# Nanobody mutations against a Sporomusa VRR-NUC domain-containing protein

Target sequence: MDNFLRIQKQPEPSETEILRGIRQYLQIHGWFVIRHHQGLGSHKGLSDLTAIRNGVTVYIEVKKPKGYQSSAQKKFQADVEVHGARYILAKGIEDIKCLCDRVG

Starting nanobody (both chains are numbered sequentially): EVKLVESGGGLVQPGGSLRLSCAASGSISSSLFMGWYRQTPGKQRDLVADIFSSGSTNYGDSVKGRFTISRDNTKNTVYLQMNSLKPEDTAVYYCYGFWRGEPSYWGQGTQVTVSS

Modelled complex:
Amino acid sequence: MDNFLRIQKQPEPSETEILRGIRQYLQIHGWFVIRHHQGLGSHKGLSDLTAIRNGVTVYIEVKKPKGYQSSAQKKFQADVEVHGARYILAKGIEDIKCLCDRVG
Amino acid sequence: EVKLVESGGGLVQPGGSLRLSCAASGSISSSLFMGWYRQTPGKQRDLVADIFSSGSTNYGDSVKGRFTISRDNTKNTVYLQMNSLKPEDTAVYYCYGFWRGEPSYWGQGTQVTVSS
């Protein structure tokens, strides 16, 4: 199978670039951010990041704009939400802006 | 490599105004976000304001309604207009920015002192 790269006039950000931007933004806004690396013993469907601030836990799955969750990721989302945590599917840095809005 | 240079700090009386500038050596239209935080010795850093490439903004609760962040892409500069200054706003103010595929960038800081 050919590993041919397509050249785009305006490059799209990779998931890694989006994730790095999200991590930095959340850290600047006072979130404690854990980067997860999937491996042996990891929970199936574990999100890319966990962010914690003031007792609030948010699981963040990062996808490119056209990306979608696997079935394991959808189950993980359902499980954490049932247990009172928040979950965000982020396809860009502005998708986590709501975590940093200061609402009185 | 992008360099950020803050200016506009100084000594001002309570109730006064200052305008901070953060000049970037590269295009700010390609940044993901830029903003300001402040640091007082012995305290956690405090988010002041930031602005996304879209123009969308966030403000810290203690400055909302008094401070305004804006940007001028043609001058590659982000501004922080600070009105109704209080002694509690005394801090070193740092500009920051994030460009995709790059480390975060931080300025050297500019001192703002609000005192009679």

Every structure and effect on binding below came from computation, not experiment.

## Round 1: Y59F + Y96R

Y59F + Y96R on the target: probable severe impairment. In the parent, binder Y59 in CDR2 only grazed target R102, while Y96 in CDR3 rested on target I28. The variant could not be placed reliably. A charged arginine facing a hydrophobic isoleucine was the likelier problem, though the mutations were not separated.

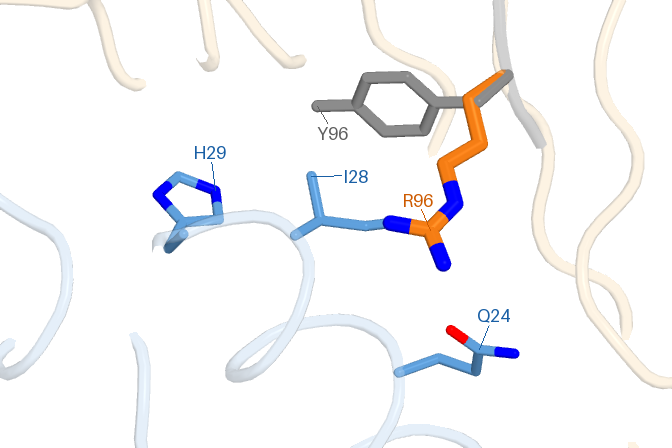
Y96R laid onto the parent's pose near target Q24, I28 and H29, with the old side chain gray, the new one orange and target residues blue. In every panel, a dashed line is a polar contact in that particular model; the discussion ignores those that don't recur across predictions.

## Round 2: F52N + N58R

The thing to know about F52N + N58R is that it greatly weakened the predicted interaction. In the parent's CDR2, F52 lay against target Y25, I93, E94 and K97, and N58 hydrogen-bonded to Y25 and touched K97. No dependable pose emerged. Losing hydrophobic bulk at 52 or bringing a positive charge near target K97 could each have hurt.

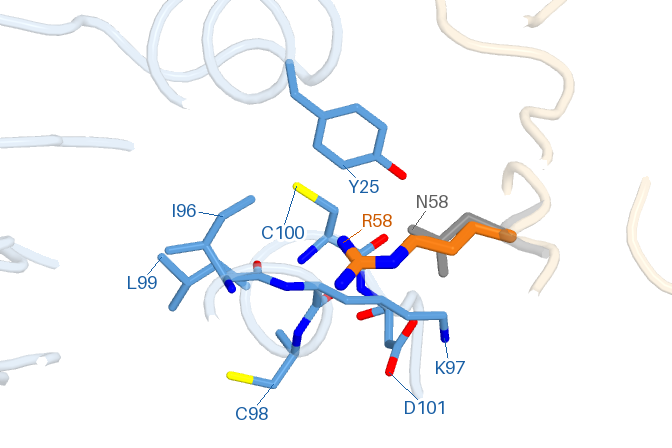
N58R laid onto the parent's pose, with target Y25 and I96 through D101.

## Round 3: F33I + F98V

What F33I + F98V did, basically, was sharply reduce predicted binding. Binder F33 in CDR1 had covered target Q24, Y25, I28 and I93, and F98 in CDR3 had covered target R20, G21 and Q24. The variant's placement was uncertain. Short, branched side chains probably could not span the helical surface as the flat rings had.

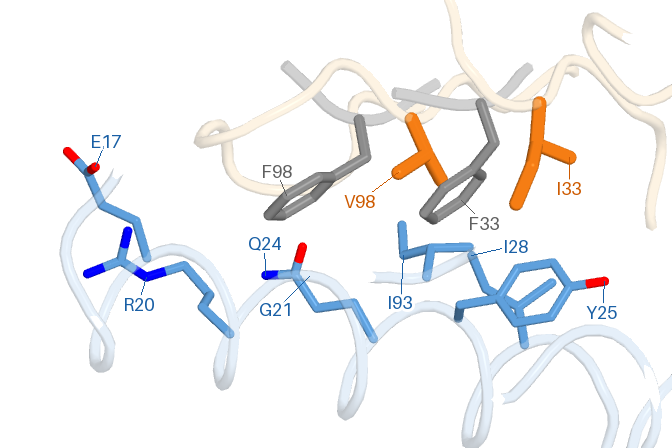
F33I + F98V with target E17, R20, G21, Q24, Y25, I28 and I93.

## Round 4: F98Y

Owing to F98Y, the modelled complex weakened. The mutation added only a hydroxyl to the ring that sat over target R20, G21 and Q24, yet no trustworthy pose remained. A glycine lets a ring come very close to a helix, and that fit may have left little room for an extra polar group.

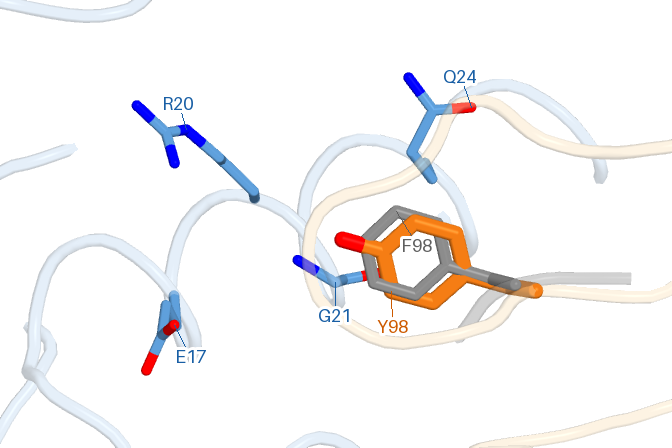
F98Y with target E17, R20, G21 and Q24.

## Round 5: D50F + Y96W

On this prediction, D50F + Y96W would make binding much weaker. Binder D50 in CDR2 had hydrogen-bonded to target Y25 and H29, which phenylalanine cannot do, and tryptophan enlarged the ring facing target I28. The variant had no well-defined position, so lost hydrogen bonds and crowding both remained possible explanations.

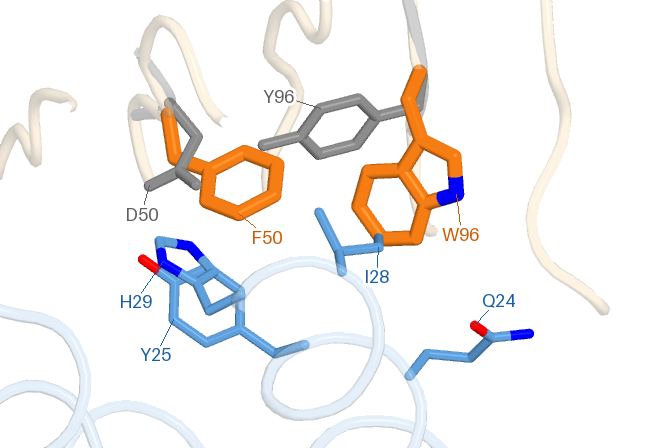
D50F + Y96W laid onto the parent's pose, with target Q24, Y25, I28 and H29.

## Round 6: F52L + S54D

F52L + S54D on the target: probable wash. In CDR2, L52 kept the phenylalanine's contacts with target Y25 and I93 but not with E94 and K97. S54D replaced a hydrogen bond to target E94 with a like charge beside it, and framework R45 lost its bond to the backbone of target Q27.

The contacts did not explain why this cost so little, though the hydrophobic contact at 52 may have been the part that mattered. The parent was retained.

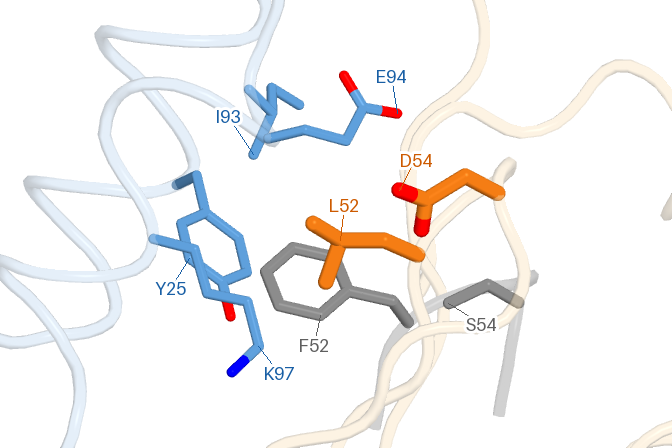
F52L + S54D with target Y25, I93, E94 and K97.

## Round 7: S29F

The thing to know about S29F is that it left the predicted interaction essentially alone. Binder S29 in CDR1 had no lasting target contact. The phenylalanine reached target Q8 and Q10, and binder L32 gained contact with target I93. Polar glutamines near the end of the chain may have offered a ring little to grip. S29F was not carried forward.

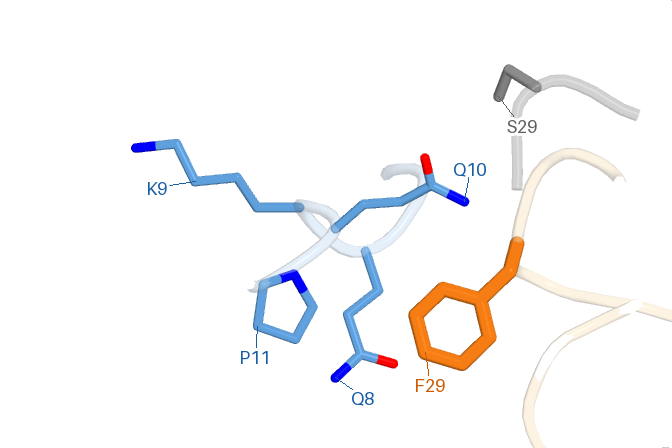
S29F with target Q8, K9, Q10 and P11, the old binder laid onto the new pose.

## Round 8: F33M

What F33M did, basically, was reduce predicted binding. The parent's ring had bridged target Q24, Y25, I28 and I93, and the methionine variant could not be positioned with confidence. Methionine is hydrophobic but narrow and flexible, so this site appeared to need the ring's shape as well as its nonpolar character.

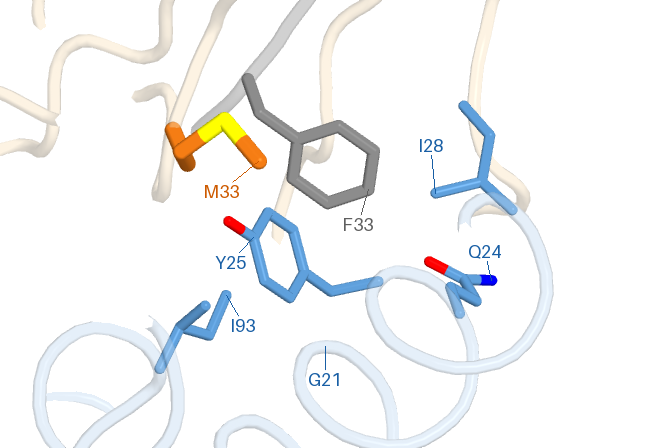
F33M with target G21, Q24, Y25, I28 and I93.

## Round 9: S30R + P103G

Owing to S30R + P103G, the modelled complex strengthened, and this variant became the parent. Binder position 30 in CDR1 had no persistent target contact before or after, and P103G in CDR3 removed a faint touch on target R20. Hydrogen bonds from binder R45, R100 and E102 to target Q27, P11 and R20, respectively, disappeared.

The contacts therefore did not explain the gain. Glycine may have let CDR3 relax, but neither mutation was tested alone.

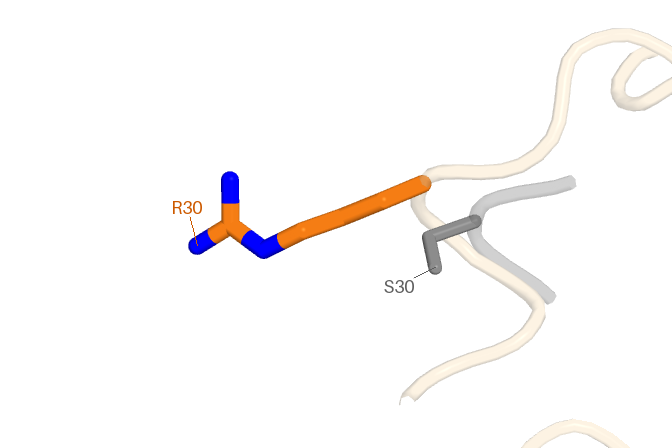
S30R, with no target residue near enough to be drawn.

## Round 10: F98L + R100G

On this prediction, F98L + R100G would make binding far weaker. In CDR3, L98 still met target G21 and Q24 but lost R20. G100 merely brushed target R20, giving up the arginine's contacts with P13 and E17.

Elsewhere, binder Y37 reached target I28 and S56 traded packing against target K97 for a hydrogen bond, while F33 and D61 lost target Q24 and R102, respectively. Stripping so much surface from CDR3 probably outweighed the additions.

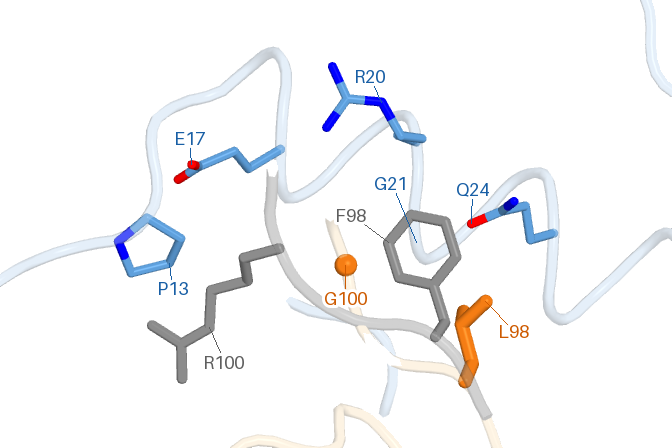
F98L + R100G with target P13, E17, R20, G21 and Q24.

## Round 11: G101D

G101D on the target: probable severe impairment. Binder G101 in CDR3 had sat just within reach of target E17, and the variant gave no reliable pose. Aspartate may have repelled the glutamate, or disturbed a loop shape that depended on glycine's flexibility.

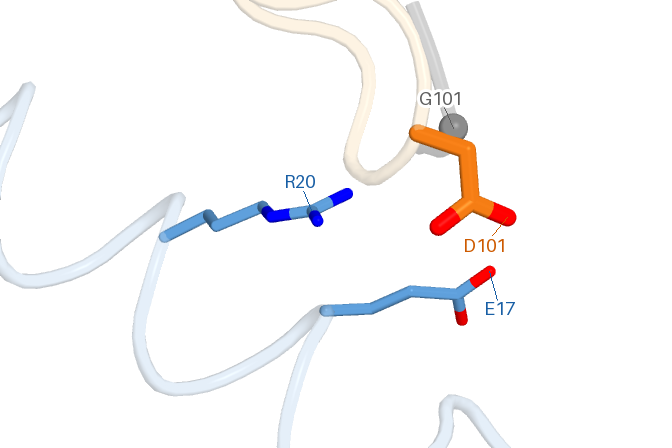
G101D laid onto the parent's pose, with target E17 and R20.

## Round 12: D50L + R100N

The thing to know about D50L + R100N is that it greatly weakened the predicted interaction. The nanobody adopted a different pose. L50 only skimmed target G21 and I93, without the aspartate's hydrogen bonds to Y25 and H29, and N100 lost the arginine's hold on target P13 and E17. Either position may have helped fix the original orientation.

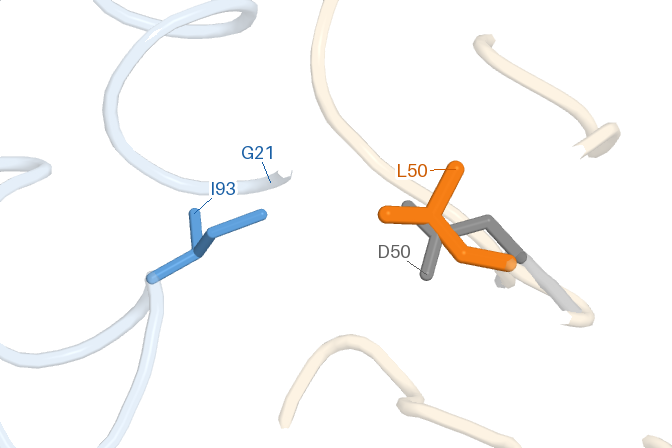
D50L with target G21 and I93, the old binder laid onto the new pose.

## Round 13: S56Q + R100Y

What S56Q + R100Y did, basically, was boost predicted binding, making this the new parent. In CDR2, Q56 gave up the serine's hydrogen bond to target E94 and lay against both E94 and K97. In CDR3, Y100 kept target P13 and E17 and also reached I18. Binder L32 gained target G21 and I93, and the G101 backbone hydrogen-bonded to target E17.

An aromatic ring plausibly suited the proline and isoleucine better than arginine had, but the credit belonged to the pair.

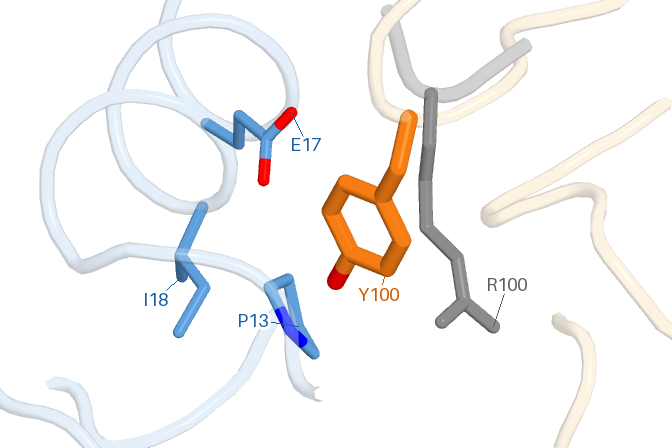
R100Y with target P13, E17 and I18.

## Round 14: S104A

Owing to S104A, the modelled complex strengthened, and the mutation was carried forward. Binder S104 in CDR3 had both touched and hydrogen-bonded to target Q24, and alanine kept only the packing. A salt bridge from binder D61 to target R102 also went, as did the G101 backbone bond to target E17.

These losses did not account for an improvement. Possibly the serine's hydrogen bond had not repaid the cost of taking its hydroxyl out of water.

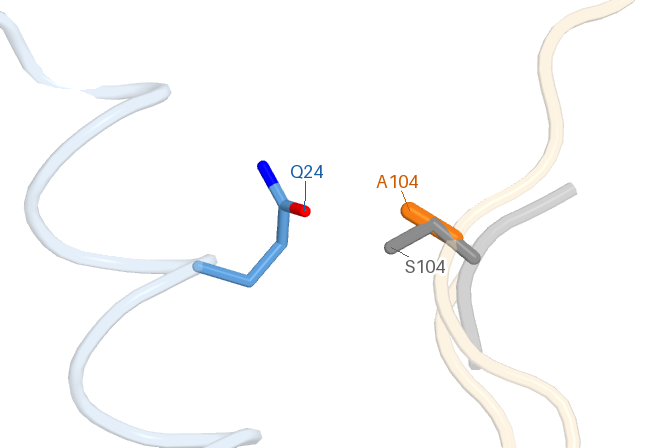
S104A with target Q24.

## Round 15: F98I + Y100Q

On this prediction, F98I + Y100Q would make binding much weaker. The pair removed the CDR3 rings that covered target R20, G21 and Q24 (F98) and P13 and E17 (Y100), and no credible pose was found. Branched isoleucine and polar glutamine were probably poor substitutes for those flat surfaces, though their separate costs were unknown.

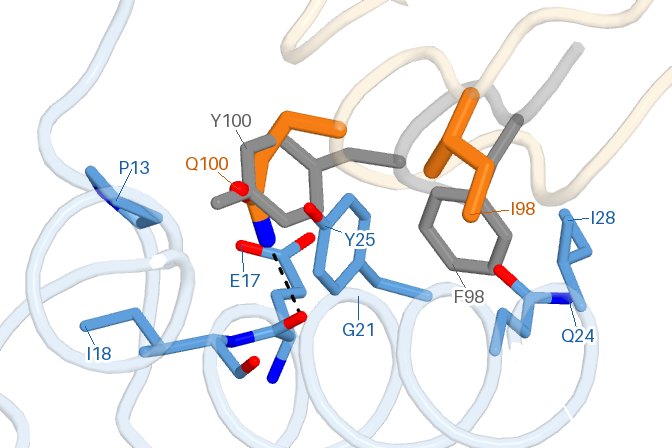
F98I + Y100Q with target P13, E17, I18, G21, Q24, Y25 and I28.

## Round 16: R30S + F98Y

R30S + F98Y on the target: probable severe impairment. Binder position 30 only grazed target Q10, as either arginine or serine. Y98 hydrogen-bonded to the backbone of target G21 and kept G21 and Q24, but lost R20.

The hydroxyl may have found its partner at the expense of the ring's fit. The drop was larger than for F98Y alone, hinting at a role for binder R30, although the parents differed.

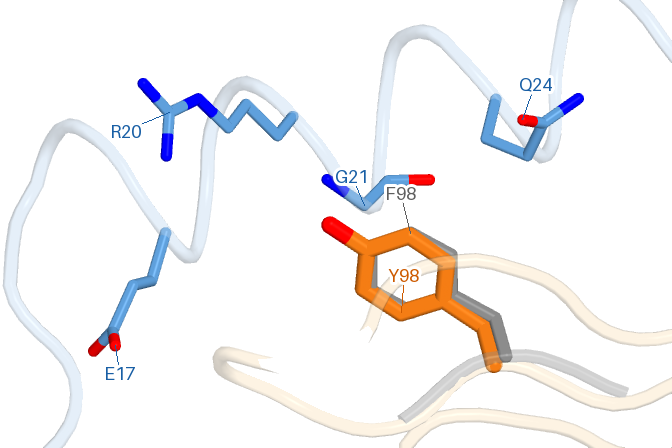
F98Y with target E17, R20, G21 and Q24.

## Round 17: F98Y + G101D

The thing to know about F98Y + G101D is that it weakened the predicted interaction. Y98 again kept target G21 and Q24 while losing R20, and D101 put a negative charge beside target E17, which glycine had only brushed. Binder L47 and Q56 lost target I28 and K97, respectively.

Poorer ring packing and repulsion both fitted the result, but the contacts did not show why the pair cost less than G101D alone had on an earlier parent.

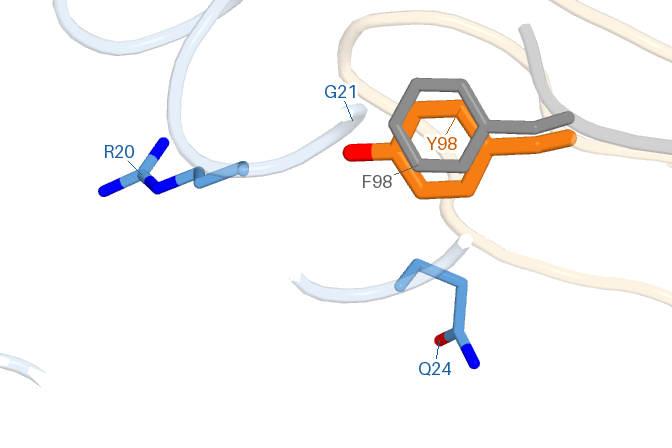
F98Y with target R20, G21 and Q24.

## Round 18: F33W + Y96I

What F33W + Y96I did, basically, was sharply reduce predicted binding. Binder F33 and Y96 had both leaned on target I28, with F33 also covering Q24, Y25 and I93. The variant's pose was unresolved. Tryptophan may have been too large for its site, or isoleucine too short to replace the tyrosine.

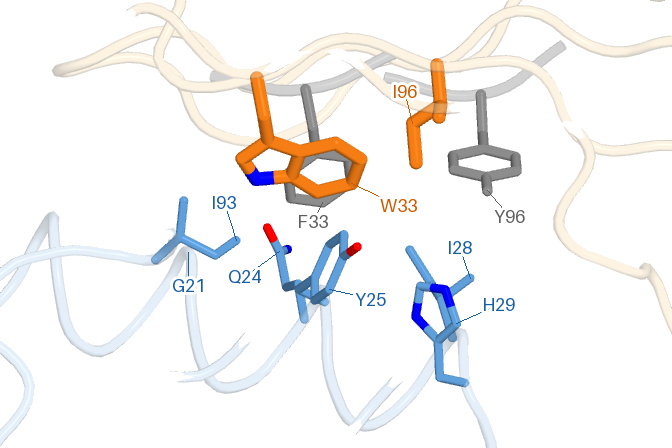
F33W + Y96I with target G21, Q24, Y25, I28, H29 and I93.

## The resulting design

The best design came from round 14 and carried S30R + S56Q + R100Y + P103G + S104A. Its predicted binding was far better than the starting nanobody's, and its interface was modelled with confidence.

Final sequence: EVKLVESGGGLVQPGGSLRLSCAASGSISRSLFMGWYRQTPGKQRDLVADIFSSGQTNYGDSVKGRFTISRDNTKNTVYLQMNSLKPEDTAVYYCYGFWYGEGAYWGQGTQVTVSS

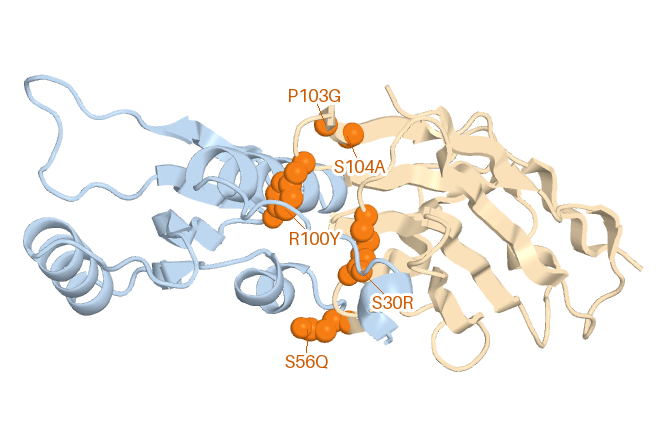
The whole final complex, with the target pale blue, the binder pale orange and side chains that differ from the start as orange spheres.

## What this target wants from a binder

The predictions favored nonpolar cover for the target's helical face around G21, Q24, Y25, I28 and I93. Phenylalanine was preferred at binder 33 and 98, where even methionine and tyrosine, respectively, did worse on their own. Binder L32, L47, F52, Y96 and W106 completed the patch. Leucine was tolerated at 52 alongside S54D, whereas every replacement of Y96 fared badly, always as part of a pair.

Around that patch, the favored design kept binder D50 hydrogen-bonded to target Y25 and H29, and its CDR2 bonded to target E94, K97 and C100 through S54, T57 and N58. It had tyrosine at 100 against target P13 and E17, glutamine at 56 against target E94 and K97, and a small, nonpolar alanine at 104 against target Q24. Binder R30 and G103 helped as a pair, for no reason evident in the contacts.

The predictions argued against replacing the central phenylalanines or putting an acid at binder 101 near target E17. With less certainty, they also disfavored hydrophobic residues at binder 50 and short side chains at 100. Extra contacts or hydrogen bonds were not enough in themselves to improve predicted binding.